A binder for this site on the Gp37 protein of Oxalobacteraceae faced a problem of mixed chemistry. The surface combined strands, loops and helical segments, with hydrocarbon side chains lying among polar and charged ones. Covering the former meant stripping water from the latter, a cost that hydrogen bonds or ion pairs would have to repay. All structures and binding outcomes described here came from computational prediction, and none was measured.

The target sequence was: MTRSSVRTVAILDDVVTKLIAEIPDMPAELFPENPAAYRLNHPKGALLLSFPGSQFDALVRSGQNVPAKAGCSRPQARTIGLTITVVLRQLNGRDGAVDALDDVRDALRGFRPSGCRSDLEFVAERFLGEMEGNWQYAVDLVTTVWDGAAAQT

The starting design, a 75-residue minibinder, was: DSFLRMLLLGELSSEEFGLERFLRRDDVDSGSRERAERILRIVRALKDDIINNGRYNEEAVRRAERQFEEFMRSQ

Modelled complex:
Amino acid sequence: MTRSSVRTVAILDDVVTKLIAEIPDMPAELFPENPAAYRLNHPKGALLLSFPGSQFDALVRSGQNVPAKAGCSRPQARTIGLTITVVLRQLNGRDGAVDALDDVRDALRGFRPSGCRSDLEFVAERFLGEMEGNWQYAVDLVTTVWDGAAAQT
Amino acid sequence: DSFLRMLLLGELSSEEFGLERFLRRDDVDSGSRERAERILRIVRALKDDIINNGRYNEEAVRRAERQFEEFMRSQ
């Protein structure tokens, strides 16, 4: 199958791999498809990456360039949204949760997944609550690609 | 148990972010905007129920997830 741009799952995998490398003291993985089946066996917590969607820029704004040649499509700017759910078990407390947020920021600051045009950009950190001593935050990020451009090596 | 509630909350937070980004666009037709706003209200209400009341309607959360995915796929 011939593809004209980097695959979304490859970007997600790159981010997970970076988190694993930089934050070895707790697991990082894709957000489970079936939350009810998920089991966290790690004593500290988990980092769970999800893809809430993309936004595409309108092609009309590119009209000042040489017209596309016959049979070629113009690439479209695509902003990819990412969310990391940070779960900390109760023994780590609030201090441990905010430290984990610092670790995520340090791990991903300046990181550019393969094929992306931009480094990951942090959008928000959200407190989702404390339940039975377990602390939960979400970290929202974006990156950009040209959709329809050849993937870079 | 407590992990299920937390994971459903994380899922809802991610969907909220996706819808918020969609709604910040200036090129969305009124029909799509209205659908996104409706789903966002559902997602936020479900989040609030988990956060403030410590309980959830799992079927409602799954239904909201399907609506979100179908909407985003259609865009």
């Amino acid at each position: 199958m011939t593809r004209s741009s980097v695959r979304t799952v490859a970007i997600l995998d790159d981010v997970v791999t970076k988190l694993i490398a930089e934050i070895p003291d707790m697991p990082a993985e894709l957000f489970p498809e079936n939350p009810a089946a998920y089991r966290l066996n790690h004593p500290k917590g988990a980092l769970l990456l999800s893809f809430p969607g993309s936004q595409f820029d309108a092609l009309v704004r590119s009209g000042q360039n040489v017209p596309a040649k016959a049979g070629c499509s113009r690439p479209q700017a695509r902003t990819i949204g990412l969310t990391i759910t940070v779960v900390l078990r109760q023994l780590n407390g609030r201090d441990g949760a905010v430290d984990a947020l610092d670790d995520v920021r340090d791990a991903l600051r300046g990181f550019r997944p393969s094929g992306c045009r931009s480094d990951l950009e942090f959008v928000a950190e959200r407190f989702l609550g404390e339940m039975e001593g377990n602390w939960q935050y979400a970290v929202d990020l974006v990156t950009t690609v040209w959709d329809g451009a050849a993937a870079q090596t | 148990d407590s992990f299920l509630r937390m994971l459903l909350l994380g899922e809802l937070s991610s969907e909220e972010f996706g819808l918020e980004r969609f709604l910040r666009r200036d090129d969305v037709d009124s029909g799509s905007r209205e659908r996104a706003e409706r789903i966002l209200r559902i997602v936020r209400a479900l989040k609030d129920d988990i956060i403030n009341n410590g309980r959830y309607n799992e079927e409602a959360v799954r239904r909201a997830e399907r609506q979100f995915e179908e909407f985003m796929r259609s865009q």

This design had three helices and met the target mainly through the first. It served as the initial lead. Each mutant was built on the current lead and compared with it, and every mutation refers to the binder.

## Mutant 1: positions 3 and 13

Together, p.Phe3Leu and p.Ser13Phe probably impaired binding severely. In the first helix, Phe3 had rested on target Leu40 and Arg89, and Ser13 on target Leu128. The mutant could not be placed reliably, so the loss of one ring could not be distinguished from crowding by the other.

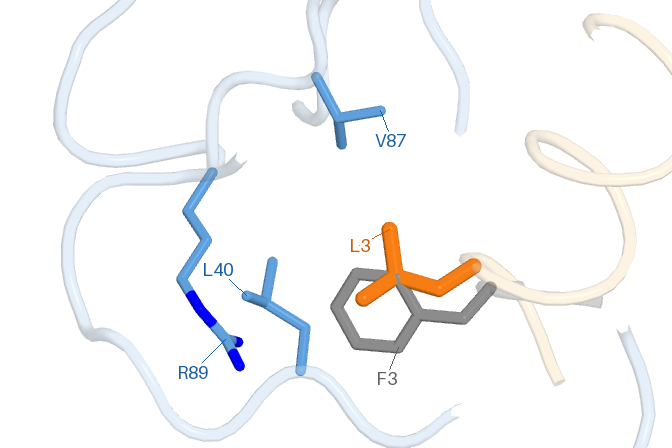
p.Phe3Leu overlaid on the earlier pose, with the old side chain gray, the new one orange, and target Leu40, Val87 and Arg89 blue. The close-ups each come from a single predicted structure, whose polar contacts are dashed; only those that persist from model to model count as bonds in the text.

## Mutant 2: positions 7, 9 and 50

The mutant carrying p.Leu7Glu, p.Leu9Ala and p.Ile50His was predicted to bind far more weakly than the current lead. Leu7 had nestled against target Phe31, Pro35 and Tyr38, Leu9 had covered target Leu128, and Ile50 in the second helix had grazed target Met131. No dependable complex emerged. Burying a carboxylate among those rings was one plausible cause.

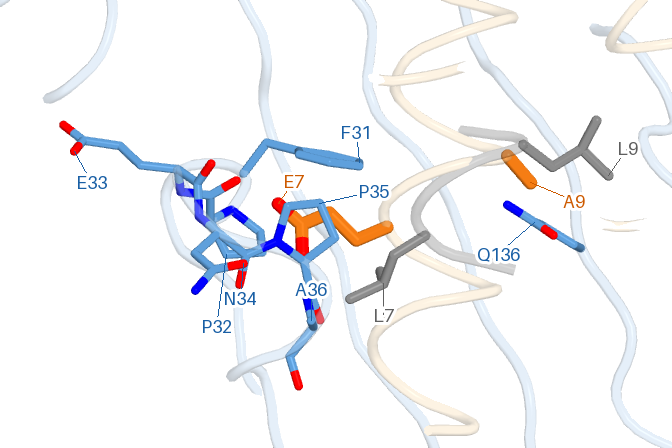
p.Leu7Glu and p.Leu9Ala overlaid on the earlier pose, with target residues including Phe31, Pro35 and Gln136.

## Mutant 3: positions 17 and 20

Introducing p.Phe17Lys and p.Glu20Gln greatly weakened modelled binding. Phe17 had lain across target Pro52, Gly81, Val123, Asp140 and Leu141, while Glu20 formed a salt bridge with target Arg126. The new arrangement was uncertain, but a charged lysine probably substituted poorly for a broad ring, and glutamine could not preserve the ion pair.

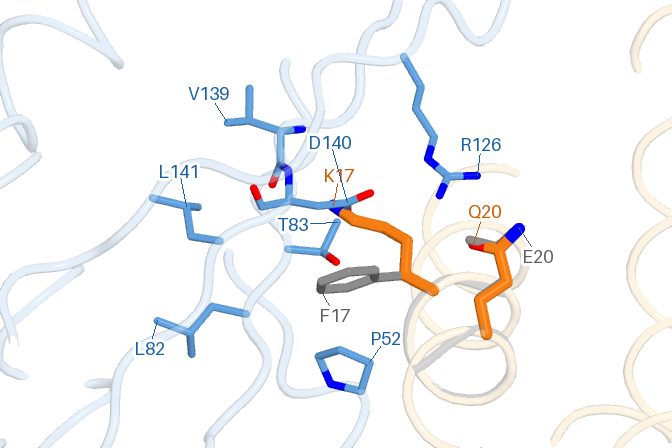
p.Phe17Lys and p.Glu20Gln overlaid on the earlier pose, with target residues including Pro52, Arg126 and Leu141.

## Mutant 4: positions 10 and 22

When p.Gly10Ala and p.Phe22Ile were introduced, binding was expected to weaken sharply. Gly10 had just reached target Phe31, Thr85, Leu128 and Gln136, and Phe22 had leaned on target Gln55. The binding mode became indeterminate. Even a methyl group may have been too much where the helix passed so close, although the β-branched isoleucine could also have contributed.

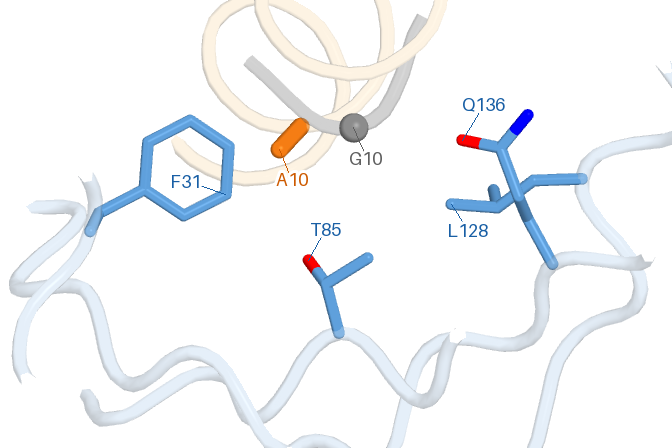
p.Gly10Ala among target Phe31, Thr85, Leu128 and Gln136.

## Mutant 5: positions 2, 13 and 68

With p.Ser2Met, p.Ser13Glu and p.Phe68Leu, binding dropped steeply according to the model, which found no trustworthy placement. Ser2 had brushed target Glu132 and Asn134, and Phe68 in the third helix had covered target Pro52. Glutamate at 13 would have brought bulk and charge against target Leu128, though its effect was not isolated.

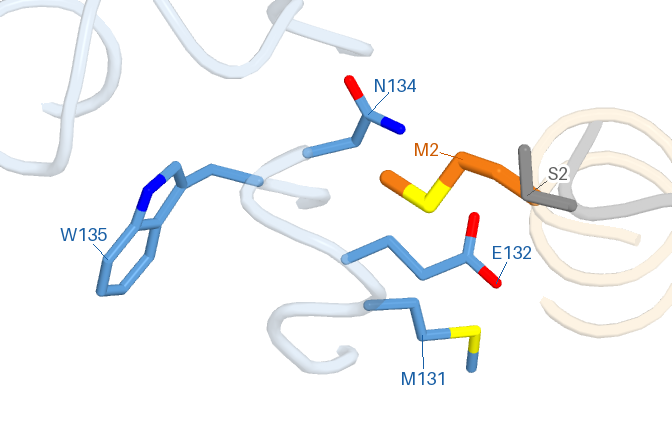
p.Ser2Met overlaid on the earlier pose, with target Met131, Glu132, Asn134 and Trp135.

## Mutant 6: positions 5, 13 and 22

The combination of p.Arg5Met, p.Ser13Asn and p.Phe22Leu probably caused a large loss of binding, and its geometry was unresolved. Methionine could not retain the salt bridge from Arg5 to target Glu132, and leucine removed the ring beside target Gln55. Every enlargement of Ser13 so far had accompanied a loss, suggesting limited room beside target Leu128.

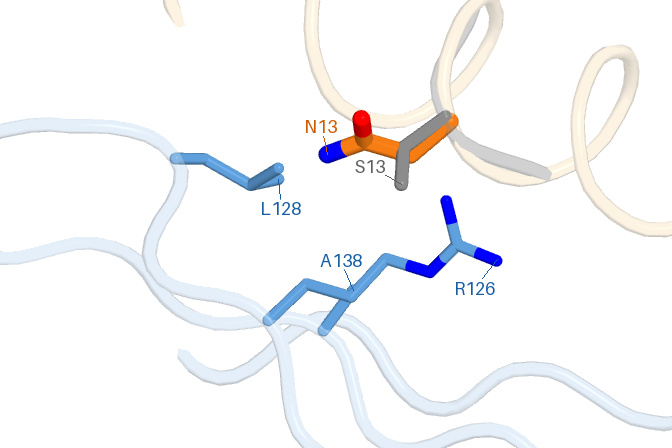
p.Ser13Asn overlaid on the earlier pose, with target Arg126, Leu128 and Ala138.

## Mutant 7: positions 2 and 8

For the p.Ser2Arg and p.Leu8Phe mutant, computed binding was weaker than that of the current lead. Arg2 turned a marginal contact into a salt bridge with target Glu132, and binder Phe3 gained contact with target Tyr38. However, Phe8 only skimmed target Pro35, against which leucine had fitted closely. An ion pair at the end of the helix may have been too exposed to compensate.

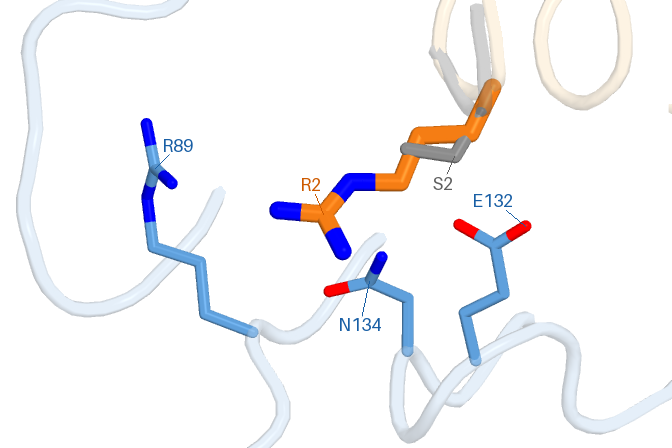
p.Ser2Arg with target Arg89, Glu132 and Asn134.

## Mutant 8: positions 20 and 51

Placing p.Glu20Leu and p.Ile51Tyr in the binder markedly weakened predicted binding and left no credible complex. Leucine removed the charge that Glu20 had offered target Arg126. Tyrosine added bulk in the second helix, where Ile51 had scarcely reached target Leu128, and might have disturbed the binder's own packing.

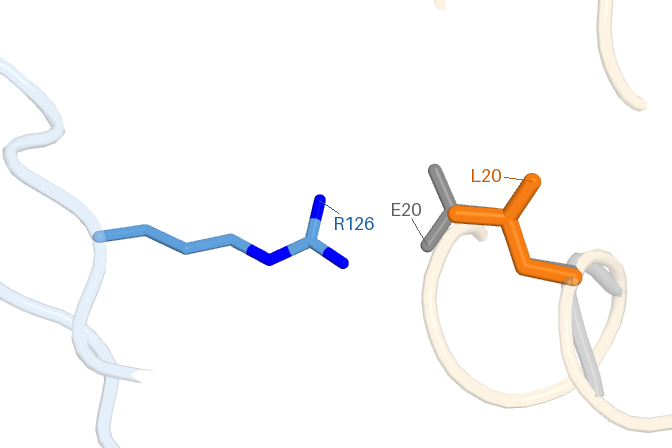
p.Glu20Leu overlaid on the earlier pose, with target Arg126.

## Mutant 9: positions 9 and 51

Once p.Leu9Tyr and p.Ile51Leu were introduced, binding was expected to be much poorer. Both original residues had met target Leu128, Leu9 closely and Ile51 only slightly. The mutant had no well-defined orientation. The large phenolic ring seemed a likelier source of trouble than the exchange of one aliphatic isomer for another.

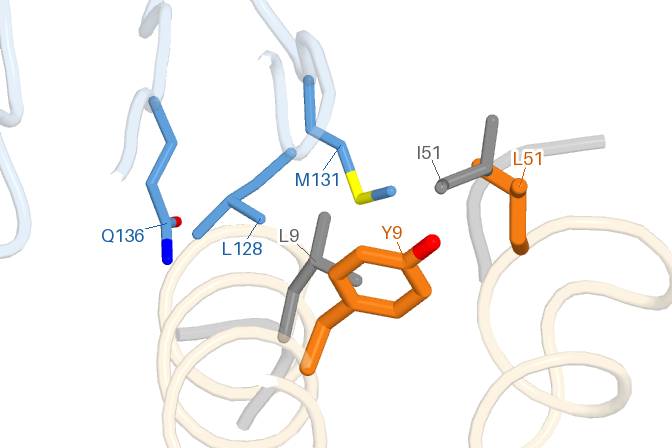
p.Leu9Tyr and p.Ile51Leu with target Leu128, Met131 and Gln136.

## Mutant 10: positions 3, 7 and 16

With p.Phe3Trp, p.Leu7Met and p.Glu16Ser, modelled binding fell heavily, and the binder could not be positioned with confidence. The first two mutations preserved hydrophobicity but changed the shapes presented to target Leu40 and Phe31, respectively. The third removed the salt bridge from Glu16 to target Arg126. Either shape or charge could have accounted for the result.

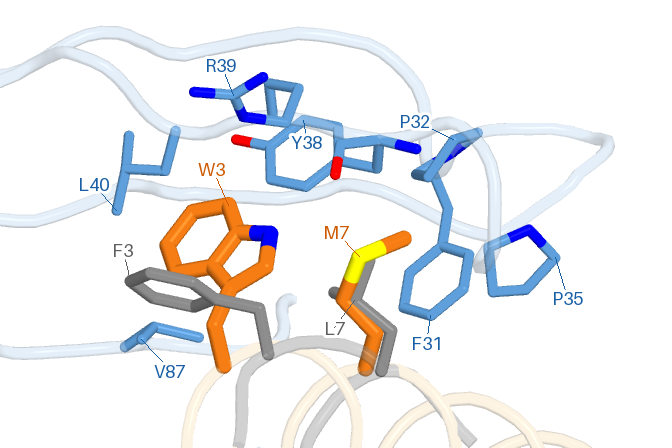
p.Phe3Trp and p.Leu7Met overlaid on the earlier pose, with target residues including Phe31, Tyr38 and Leu40.

## Mutant 11: positions 3, 6 and 16

Jointly, p.Phe3Met, p.Met6Arg and p.Glu16Ala probably impaired binding greatly. Met6 had fitted against target Val87, Asn134 and Gln136, with a backbone hydrogen bond to the last. No reliable structure showed where arginine went, but its charge would have been costly to bury. The Phe3 ring and the Glu16 ion pair were removed at the same time.

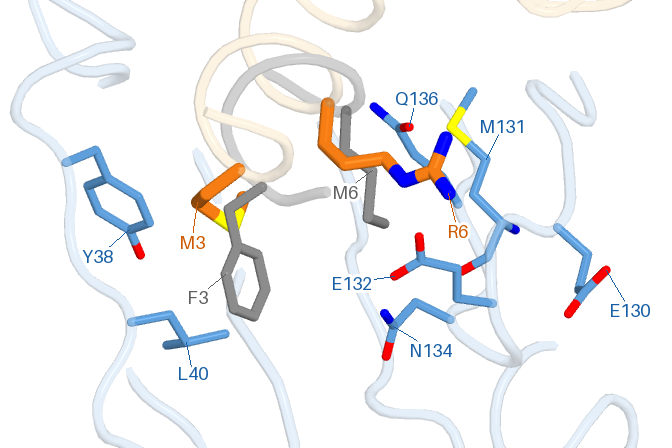
p.Met6Arg and p.Phe3Met overlaid on the earlier pose, with target residues including Leu40, Asn134 and Gln136.

## Mutant 12: positions 2, 22 and 72

The mutant bearing p.Ser2Gly, p.Phe22Asp and p.Met72Asn had far weaker predicted binding than the current lead, and no settled placement. Ser2 had been peripheral, as had Met72 in the third helix, near target Pro52, Gly53 and Gln55. The clearest chemical change was at 22, where a short carboxylate would presumably have covered target Gln55 poorly.

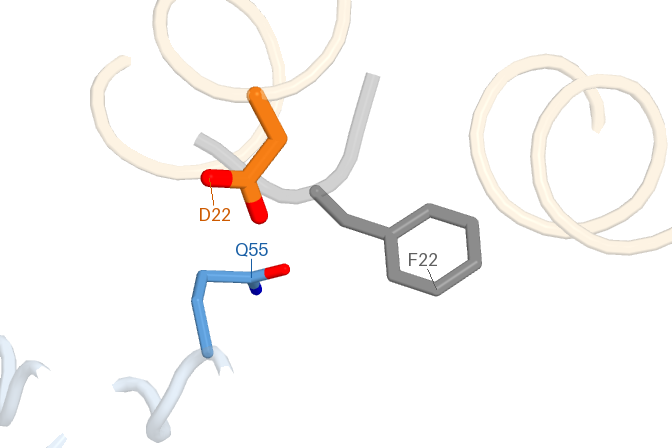
p.Phe22Asp overlaid on the earlier pose, with target Gln55.

## Mutant 13: positions 2, 6 and 14

Combining p.Ser2Leu, p.Met6His and p.Ser14Trp strongly reduced computed binding. Ser14 had hydrogen-bonded to target Ser50 and sat against target Thr83, a space perhaps too small for an indole. Histidine also replaced the flexible Met6 with a rigid, polar ring, while position 2 had contributed little contact. Without a convincing complex, these effects remained inseparable.

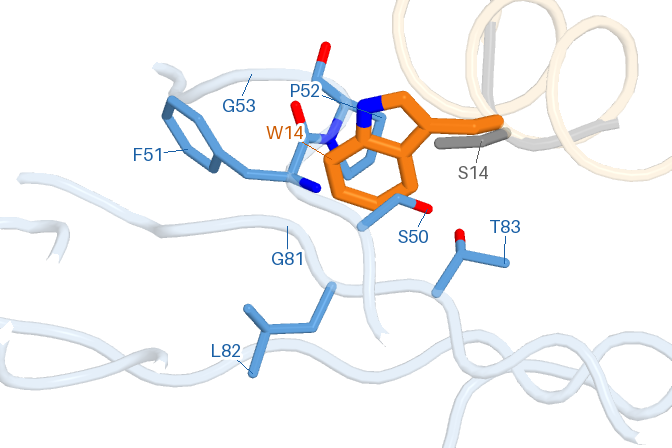
p.Ser14Trp overlaid on the earlier pose, with target residues including Ser50, Pro52 and Thr83.

## Mutant 14: positions 13 and 25

When p.Ser13Ala and p.Arg25Asn were introduced, binding was predicted to improve greatly. Ala13 kept the contact with target Leu128 and gained a backbone hydrogen bond with target Arg126. In the loop after the first helix, Asn25 gave up arginine's hydrogen bond and packing with target Gln55, only grazing that residue, Phe56 and Arg61.

Binder Leu7 also reached target Pro32, and binder Lys47 no longer lay near the like-charged target Arg126. Ser14 lost its hydrogen bond to target Ser50, and Glu20 its salt bridge. A small nonpolar residue at 13 may have seated the helix better, although neither mutation was tested alone. This mutant became the current lead.

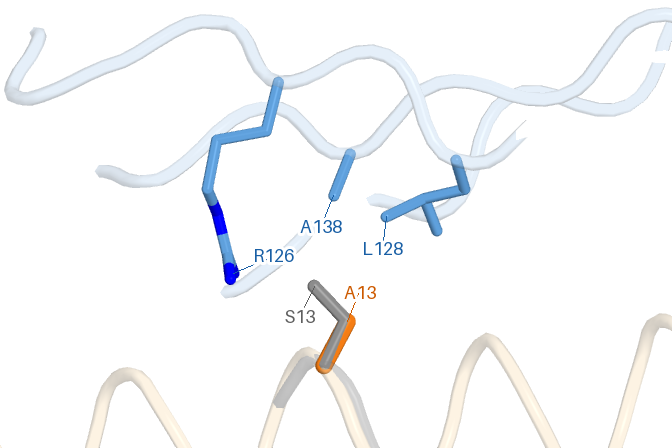
p.Ser13Ala with target Arg126, Leu128 and Ala138.

## Mutant 15: positions 22 and 65

With p.Phe22Leu and p.Glu65Arg, binding rose according to the model. Leu22 preserved the packing on target Gln55, so a ring appeared unnecessary there, and the same mutation was probably not the main liability in mutant 6. In the third helix, where Glu65 had made no stable contact, Arg65 hydrogen-bonded to the backbone of target Glu33. Binder Asp27 gained a hydrogen bond to the backbone of target Ala58. Both mutations were carried forward.

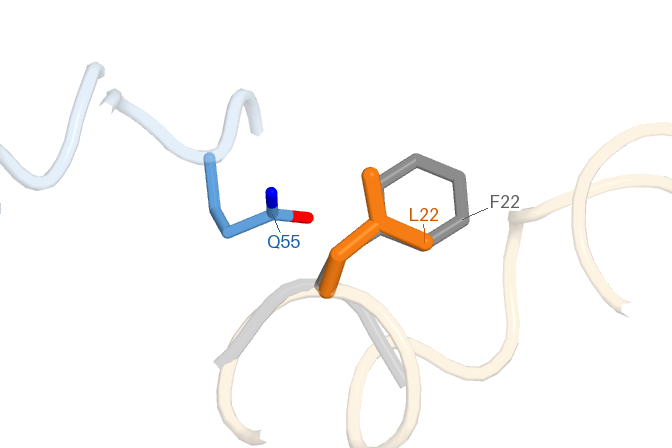
p.Phe22Leu with target Gln55.

## Mutant 16: positions 6 and 65

The pair p.Met6Ser and p.Arg65Glu probably weakened binding drastically, leaving the complex ill-defined. The reversion at 65 removed the side chain that had reached target Glu33, but earlier leads had tolerated glutamate there. Suspicion therefore fell on serine, which was too short to reproduce methionine's packing against target Val87, Asn134 and Gln136.

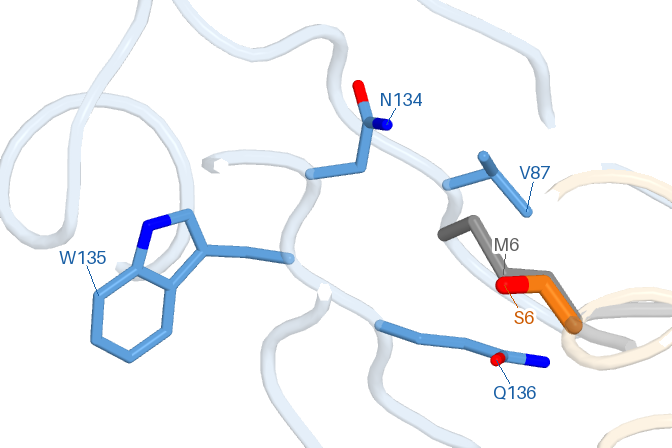
p.Met6Ser overlaid on the earlier pose, with target Val87, Asn134, Trp135 and Gln136.

## Mutant 17: positions 21, 61 and 72

The mutant with p.Arg21Leu, p.Val61Ile and p.Met72Gly was predicted to bind more strongly than the current lead. Arg21 had hydrogen-bonded to the backbone of target Gly53 and Thr79 and lain against target Gln55 and Val142. Leu21 retained only the Val142 contact. Binder position 61 made no persistent contact before or after, and Gly72 lost a faint one with target Pro52 and Gly53.

Binder Asn25 now packed against target Gln55, while Arg65 lost its hydrogen bond. The contacts did not readily explain the gain, although leucine may have been cheaper to bury beside valine. All three mutations were retained.

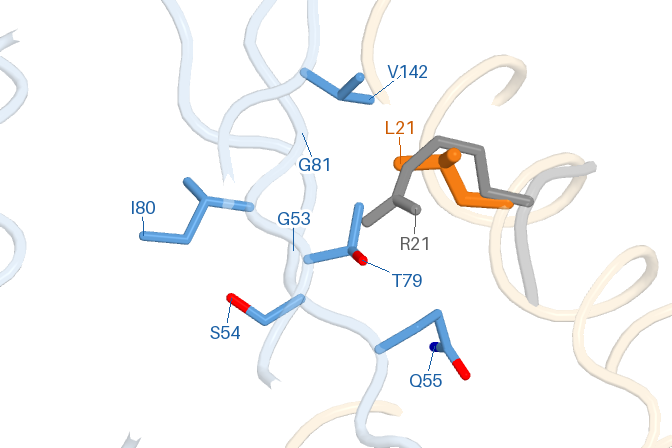
p.Arg21Leu with target residues including Gly53, Gln55, Thr79 and Val142.

## Mutant 18: positions 3, 14 and 17

Introducing p.Phe3His, p.Ser14Arg and p.Phe17Leu greatly weakened predicted binding, and no secure orientation was found. Phe3 had covered target Tyr38 and Leu40, Ser14 had adjoined target Thr83, and Phe17 had spanned target Gly81, Leu82, Val123, Asp140 and Leu141. Added polarity at 3, crowding at 14 and reduced coverage at 17 were all plausible causes.

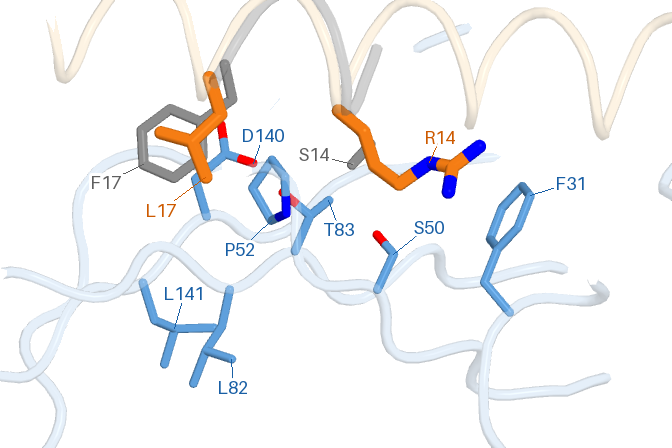
p.Phe17Leu and p.Ser14Arg overlaid on the earlier pose, with target residues including Ser50, Thr83 and Leu141.

## The final design and the preferences of the site

Mutant 17 was the best design overall, with a confidently modelled interface and far stronger predicted binding than the start. It carried p.Ser13Ala, p.Arg21Leu, p.Phe22Leu, p.Arg25Asn, p.Val61Ile, p.Glu65Arg and p.Met72Gly.

Its sequence was: DSFLRMLLLGELASEEFGLELLLRNDDVDSGSRERAERILRIVRALKDDIINNGRYNEEAIRRARRQFEEFGRSQ

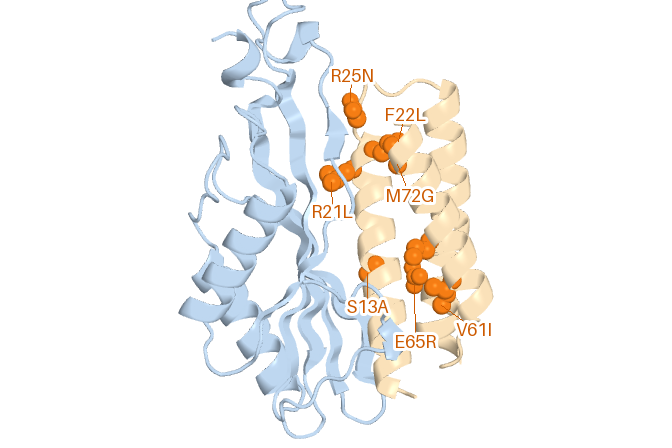
The whole final complex, with the target pale blue, the binder pale orange and side chains differing from the start as orange spheres.

Because mutations always came in groups, the preferences of individual positions remained inferences. The predictions favored a hydrophobic first helix, with Phe3 on target Tyr38 and Leu40, Met6 on target Val87 and Gln136, and Phe17 on target Val123 and Leu141. Leucines suited the rest of this surface: Leu4, Leu7 and Leu8 around target Pro35, Leu9 on target Leu128, Leu21 on target Val142 and Leu22 on target Gln55. Binder Phe68 added cover for target Pro52.

Between the large side chains, the predictions favored small ones, namely Gly10, Ala13 and Ser14. Polar partners completed the modelled interface, with Ser2 meeting target Glu132, Glu16 pairing with target Arg126, Asn25 bonding to target Gln55 and Phe56, and Asp27 pairing with target Arg61. The changes to avoid, on these predictions, were enlarging the small residues, reshaping or charging the hydrophobic anchors at 3, 6, 7, 9 and 17, and removing the acid at 16.